# Designing a minibinder for a shikimate dehydrogenase domain protein

The target is the shikimate dehydrogenase substrate binding N-terminal domain-containing protein from Omnitrophica bacterium.

Target sequence: MKHSSSPQTYGLIGYPVKHSFSKAMHNAAFERLGINARYELFEVKPEKLEDFLLKDIEVKDITGKPYRTSDILGFNITIPHKVRAREIIEKNFSKNLAPIDVGSHVRISGAVNTVKKMGDGVGYINTDAKGFLSALKEDLGLEPKDIKDKNMLIFGCGGAGRSVVDSFVDDDGTVRAVVAGLAGRGGLGKIYIYEPNKAAIDSAKEQFFKFSYLGEQVKFI

Starting binder sequence: MRLRFIRSEEELEEVLEEALRERLLLSGDDDPDDSDDVDEEVRRLARDALSALREVMRDGDDVFVVIPVDDVFIVADASSSSSFRIRRR

All structures and changes in binding described here are computed predictions, not measurements.

## Variant 1

Problem: In the starting binder, the first parent sequence, loop residue Met1 and strand 2 residue Val63 only graze the target. Phe73, on strand 3, rests on target Phe132, Ala160 and Val164. Evaluate M1Q, V63I and F73K together: is predicted binding better, worse or equivalent?

Solution: Worse, so the parent sequence stays. Ile63 gains packing, but Lys73 retains only target Phe132. A charged side chain probably suits this nonpolar patch poorly.

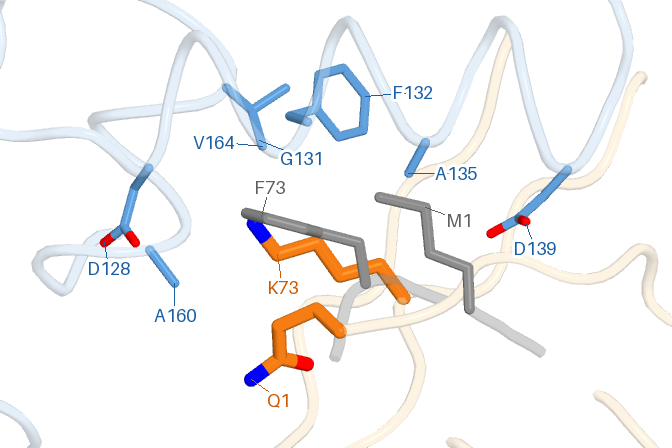
F73K and M1Q appear near target Phe132 and Ala135, with old side chains gray, new ones orange and target residues blue. Here and below, any dashes link polar atoms that lie close in one sampled model; the text counts only contacts that most of the models share.

## Variant 2

Problem: Binder Val66, on strand 2, touches target Phe132 and Val164 and pairs its backbone with Leu153 and Phe155. Binder Met1 makes marginal contact, and Phe84 nothing steady. Should the M1A, V66F, F84L variant bind more or less avidly?

Solution: Less avidly, by prediction, and it is dropped. Phe66 adds target Met152 and Ile154, but binder Phe64 leaves target Leu136. The larger ring may disturb neighboring packing.

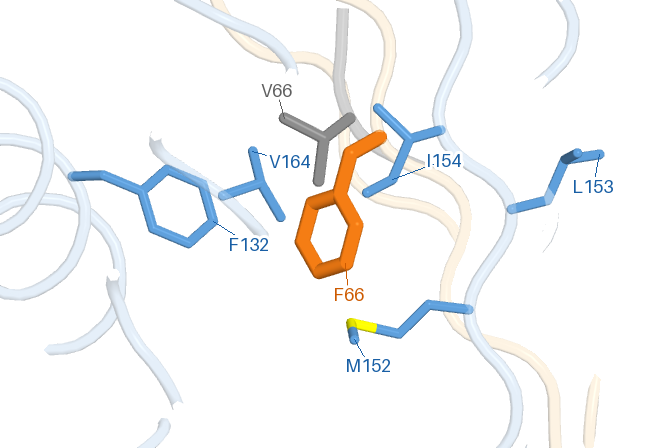
V66F is shown among target Phe132, Met152, Ile154 and Val164.

## Variant 3

Problem: Binder Val66 and Phe73 share target Phe132 and Val164, while loop residue Arg87 brushes target Ala135. What do V66T, F73W and R87K do to predicted affinity?

Solution: They reduce it and are discarded. Thr66 and Trp73 preserve the old contacts, so these explain little. Burying threonine's hydroxyl or accommodating tryptophan's bulk may be costly.

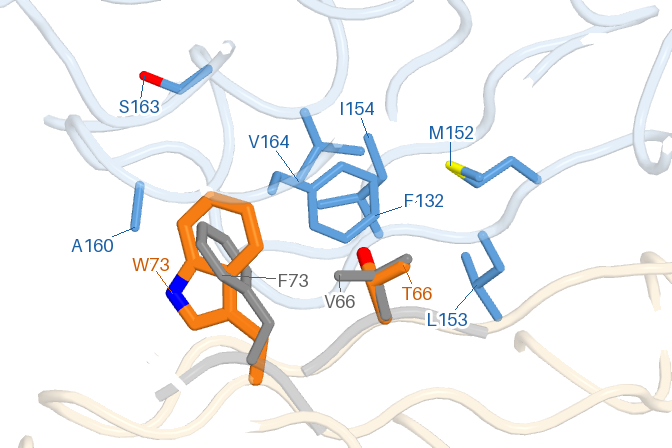
V66T and F73W face target Phe132, Met152, Ala160 and Val164.

## Variant 4

Problem: Binder Leu3, on strand 1, lies against target Asp139 and Leu140. Binder Asp59, on helix 2, skims target Tyr192, and Phe84, on strand 4, has no lasting contact. Are L3Q, D59Y and F84Y expected to enhance or reduce affinity?

Solution: Neither, so the parent sequence stays. Gln3 disengages, but Tyr84 reaches target Leu140, Ile86 reaches target Asp139, and Tyr59 meets target Tyr192. These gains may offset the loss.

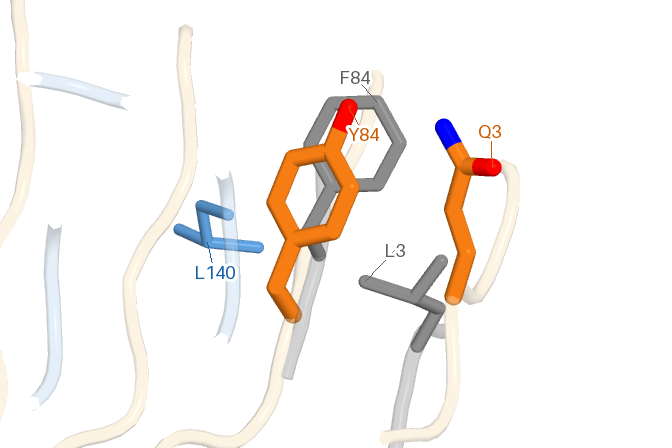
L3Q and F84Y appear near target Leu140, with the old binder overlaid on the new pose.

## Variant 5

Problem: Binder Leu3 touches target Asp139 and Leu140, Leu45 on helix 2 touches target Pro196, and loop residue Arg88 has no steady partner. Is the L3Y, L45F, R88K variant predicted to be the better binder?

Solution: No, it is predicted worse and dropped. Tyr3 loses target Leu140, and Phe45 shifts from target Pro196 to Tyr194. The rings may fit less well than the leucines.

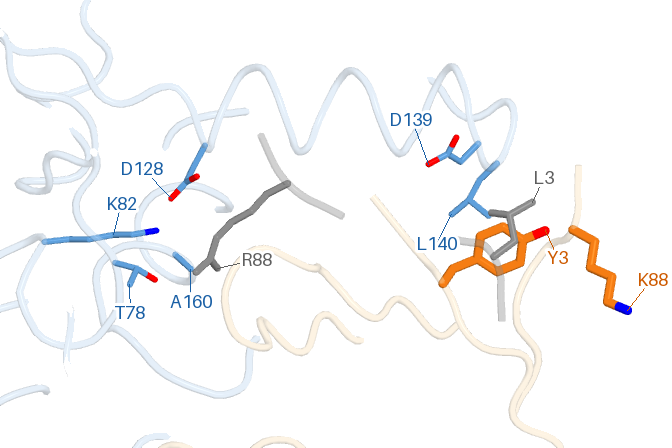
L3Y and R88K are drawn with target residues including Asp139 and Leu140.

## Variant 6

Problem: On binder helix 2, Val56 presses against target Tyr192 and Asp59 grazes it. Binder loop residue Ile86 lacks steady contact. Evaluate V56Q, D59L and I86L: is predicted binding better, worse or equivalent?

Solution: Worse, and none is kept. Gln56 still packs against target Tyr192 and adds a hydrogen bond, while neither new leucine engages. That bond may not repay the cost of stripping water from glutamine.

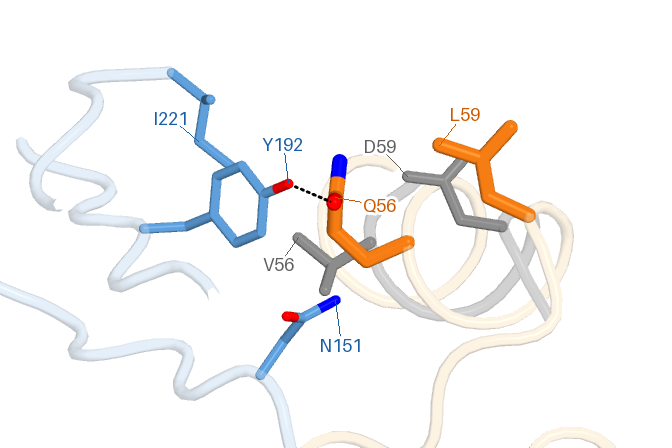
V56Q and D59L appear with target Asn151, Tyr192 and Ile221.

## Variant 7

Problem: Binder Leu3 contacts target Asp139 and Leu140, Ala52 on helix 2 contacts target Ile221, and binder Arg88 is unengaged. Would L3T, A52I and R88E make binding more or less avid?

Solution: It is predicted less avid, so the parent sequence stays. Ile52 adds target Tyr194, but Thr3 scarcely reaches target Leu140. Unlike in variant 4, nothing takes over Leu3's contacts, which may explain the decline.

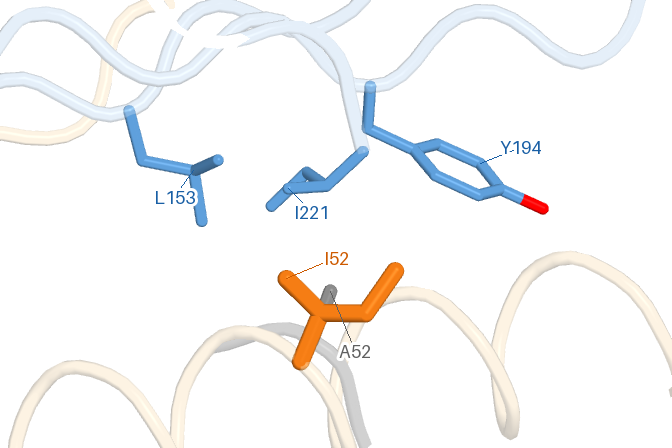
A52I is shown beside target Leu153, Tyr194 and Ile221.

## Variant 8

Problem: Binder Leu3 touches target Asp139 and Leu140, and Ala49 on helix 2 touches target Phe155 and Tyr194. Binder Phe64, on strand 2, nestles among target Leu136, Leu142 and Ile147. What do L3F, A49P and F64E do to predicted affinity?

Solution: They reduce it greatly and are discarded. The binder cannot be placed reliably, so its contacts are unknown. Proline may disrupt the helix, and glutamate would bring charge into a hydrophobic pocket.

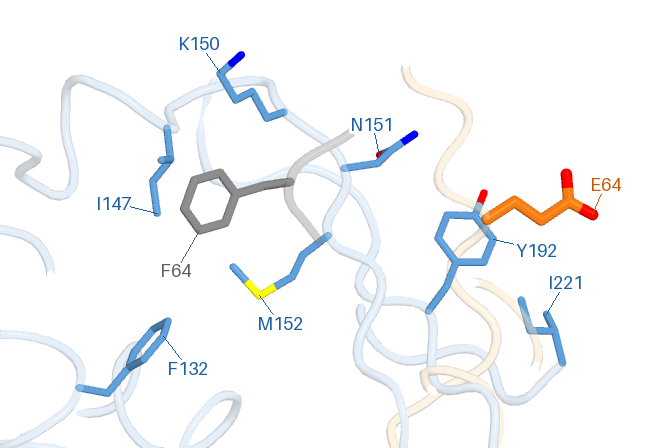
F64E is overlaid on the earlier pose near target Phe132, Ile147 and Met152.

## Variant 9

Problem: Binder Leu53, on helix 2, touches target Leu153, Val66 touches target Phe132 and Val164, and Arg87 grazes target Ala135. Are L53K, V66L and R87Y expected to enhance or reduce affinity?

Solution: They are expected to reduce it and are dropped. Lys53 sets a charged residue against nonpolar target Leu153. Leu66 adds target Met152 and Ile154 while binder Phe64 loses target Leu136, echoing variant 2 and suggesting crowding.

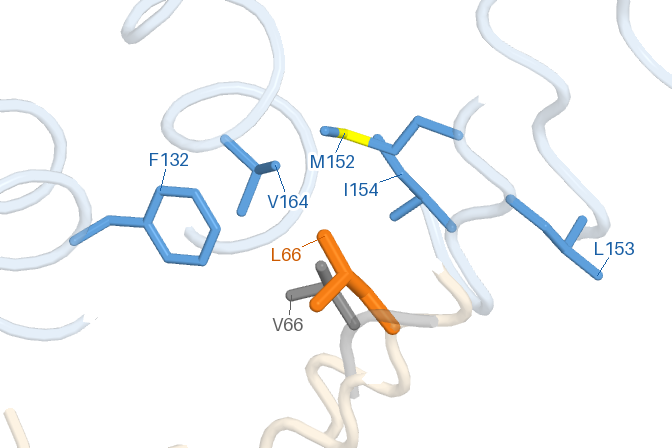
V66L sits among target Phe132, Met152, Ile154 and Val164.

## Variant 10

Problem: Binder Arg23, on helix 1, hydrogen-bonds to the backbone of target Phe155. Binder Phe73 covers target Phe132, Ala160 and Val164, and Arg87 brushes target Ala135. Is the R23T, F73L, R87K variant predicted to bind better?

Solution: No, worse, so the parent sequence stays. Thr23 loses the hydrogen bond, and Leu73 keeps only target Phe132. Both may be too short for their roles.

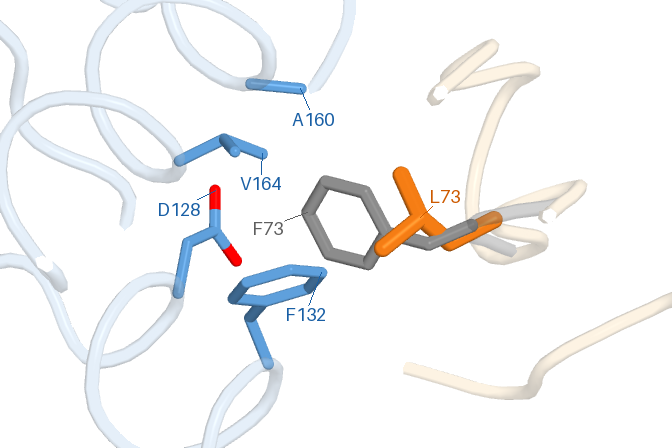
F73L is shown with target Phe132, Ala160 and Val164.

## Variant 11

Problem: Binder Asp62 on strand 2 and Asp77 on strand 3 form salt bridges with target Lys150, while binder Arg88 is unengaged. Evaluate D62R, D77E and R88L: is predicted binding better, worse or equivalent?

Solution: About equivalent, and none is kept. Arg62 puts positive charge near target Lys150 and loses a backbone bond to target Asn151, but Glu77 maintains its bridge. The bridge from position 62 seems dispensable here.

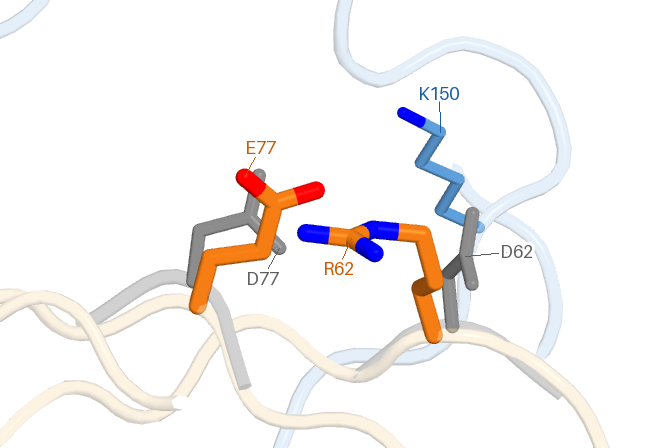
D62R and D77E appear beside target Lys150.

## Variant 12

Problem: Binder Asp48, on helix 2, grazes target Tyr194. On binder strand 2, Val63 skims target Asn151 and Leu153, and Pro68 rests on target Ala160. Should the D48V, V63R, P68V variant bind more or less avidly?

Solution: Far less avidly, by prediction, and it is dropped. No dependable pose emerges to explain why. Adding charge and removing proline might unsettle the strand that pairs with the target.

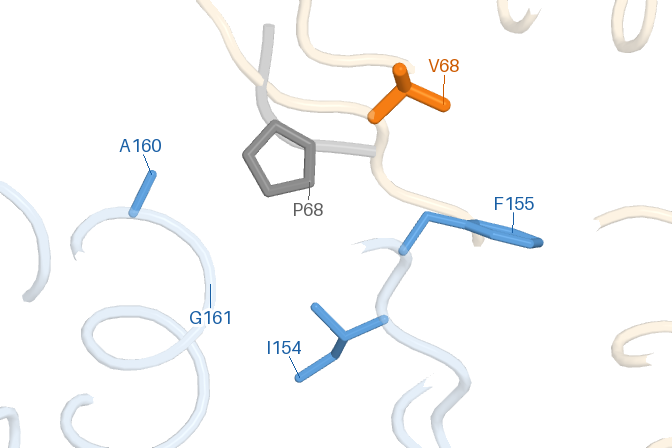
P68V is overlaid on the earlier pose near target Ile154, Phe155 and Ala160.

## Variant 13

Problem: Binder Leu20 and Glu22, on helix 1, lack steady target contacts, and Arg87 brushes target Ala135. What do L20Y, E22Q and R87E do to predicted affinity?

Solution: They raise it, and all three enter the parent sequence. Tyr20 reaches target Pro196, Gln22 stays unengaged, and Glu87 touches target Asp139 despite their like charges. Aromatic rings pack well against proline, making Tyr20 a plausible contributor, though no variant isolates it.

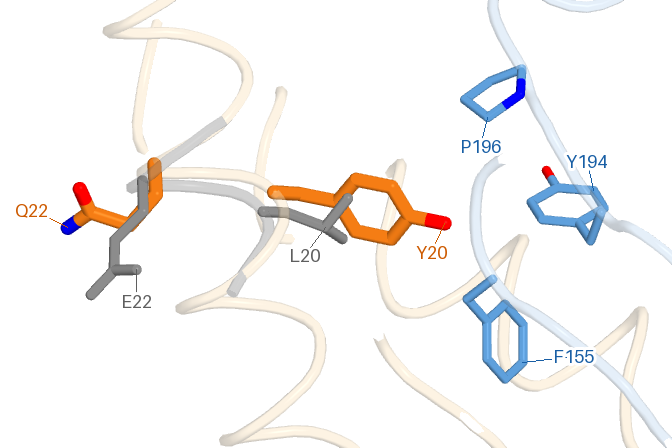
L20Y and E22Q are drawn with target Phe155, Tyr194 and Pro196.

## Variant 14

Problem: Binder Ile6, on strand 1, and Gly60, in a loop, have no steady partners, while Phe73 covers target Phe132, Ala160 and Val164. Are I6L, G60Y and F73Y expected to enhance or reduce affinity?

Solution: Neither, so none is kept. Tyr73 preserves the packing and hydrogen-bonds to target Ala160's backbone. Tyr60 lies against target Asn151 and Tyr192, hydrogen-bonding to the latter. Binder Asp62 loses its backbone bond to target Asn151, perhaps cancelling these gains.

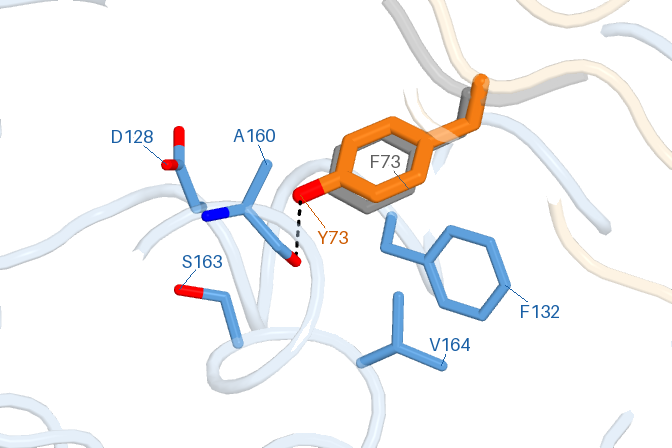
F73Y faces target Phe132, Ala160 and Val164.

## Variant 15

Problem: Binder Asp36, on helix 2, and Gly60 are unengaged, while Asp77 pairs with target Lys150. Is the D36E, G60Y, D77E variant predicted to be the better binder?

Solution: No, it is predicted comparable, and the parent sequence stays. Glu77 keeps the salt bridge and Tyr60 again engages target Asn151 and Tyr192. The binder loses Asp62's backbone bond and Phe64's contact with target Leu136, possibly an even trade.

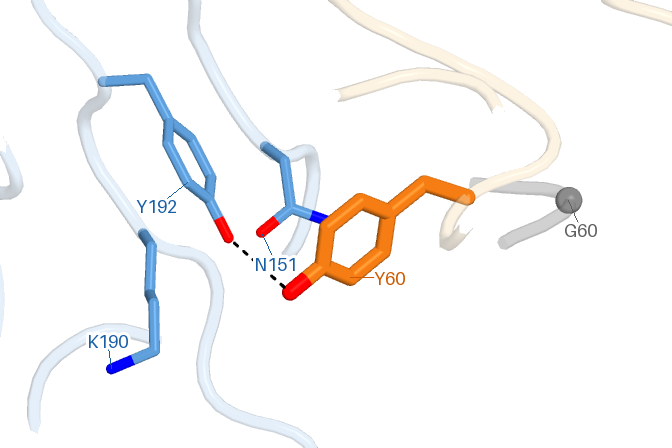
G60Y appears beside target Asn151, Lys190 and Tyr192.

## Variant 16

Problem: Binder Leu26, on helix 1, touches target Tyr15, Pro16 and Ile79. Binder Leu53 and Pro68 touch target Leu153 and Ala160, respectively. Evaluate L26F, L53V and P68L: is predicted binding better, worse or equivalent?

Solution: Worse, so they are discarded. Phe26 retains only target Pro16, although Val53 adds target Phe155 and Leu68 keeps target Ala160. Reduced packing at position 26 or the loss of proline's rigidity could be responsible.

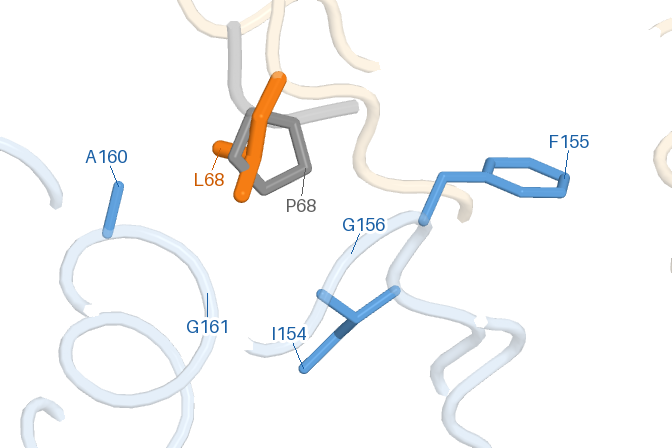
P68L is shown near target Ile154, Phe155 and Ala160.

## Variant 17

Problem: Binder Asp48 grazes target Tyr194, loop residue Asp70 skims target Thr78 and Ile79, and binder Asp77 pairs with target Lys150. Should the D48R, D70G, D77E variant bind more or less avidly?

Solution: About equally avidly, by prediction, so the parent sequence stays. Arg48 remains peripheral, Gly70 disengages, and Glu77 preserves the bridge. The marginal contacts probably contribute little.

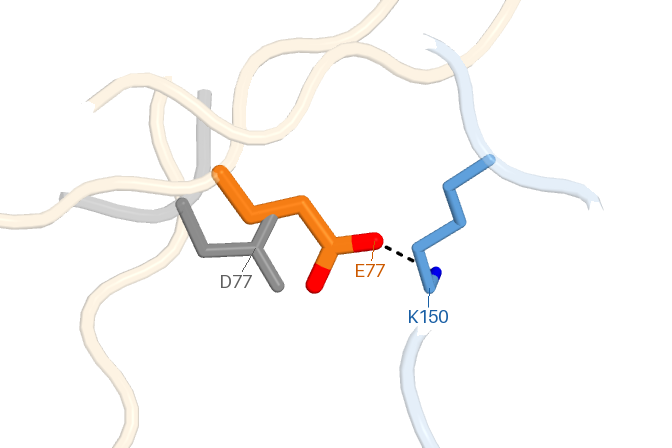
D77E is drawn with target Lys150.

## Variant 18

Problem: Binder Ala19 on helix 1, Gly60 in its loop and Ala76 on strand 3 all lack steady target contacts. What do A19K, G60Y and A76G do to predicted affinity?

Solution: They raise it, and all three are kept. Lys19 takes over the hydrogen bond to target Phe155's backbone, while binder Arg23 forms a salt bridge with target Glu195. Tyr60 engages target Asn151 and Tyr192, this time without a loss of backbone pairing appearing among the changes, and Gly76 stays unengaged. Since earlier G60Y variants are neutral, the helix 1 rearrangement may matter, but no substitution is isolated.

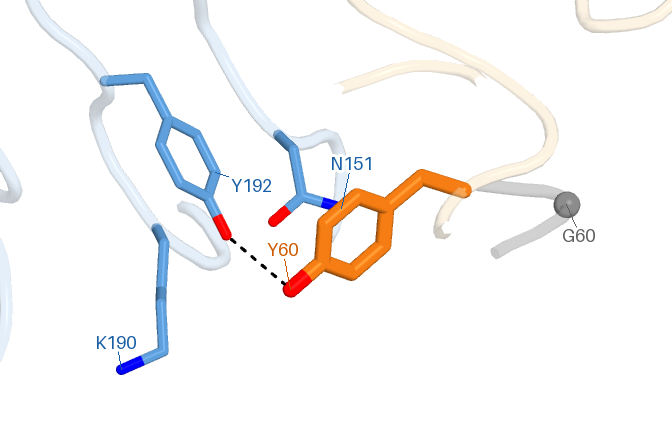
G60Y is shown with target Asn151, Lys190 and Tyr192.

## What this target wants from a binder

Variant 18 is the best design overall, predicted to bind far better than the start. It carries A19K, L20Y, E22Q, G60Y, A76G and R87E.

Final binder sequence: MRLRFIRSEEELEEVLEEKYRQRLLLSGDDDPDDSDDVDEEVRRLARDALSALREVMRDYDDVFVVIPVDDVFIVGDASSSSSFRIERR

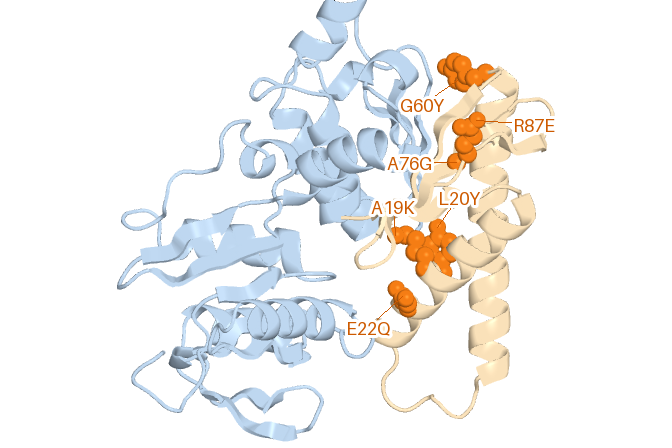
The final complex shows the target in pale blue and the binder in pale orange, with side chains that differ from the start as orange spheres.

The predictions favor a binder strand whose backbone pairs with target Asn151, Leu153 and Phe155, supported by well-fitted nonpolar side chains. In the binder, that means Phe64 against target Leu136 and Leu142, compact Val66 against target Phe132 and Val164, Pro68 against target Ala160, and phenylalanine or tyrosine at position 73.

Around this core, they favor Leu3 or a substitute contact on target Leu140, and nonpolar Leu45, Ala49, Leu53 and Val56 along helix 2. Either acidic residue at position 77 suits target Lys150. The best design also has Tyr20 on target Pro196, Tyr60 on target Tyr192, and basic residues at 19 and 23 reaching target Phe155's backbone and Glu195.

The predictions disfavor charge at binder positions 53, 64 and 73, larger or polar residues at 66, proline within helix 2, and replacement of Pro68. Extra contacts alone do not ensure better predicted binding. Because every variant combines substitutions, each single-position preference remains an inference.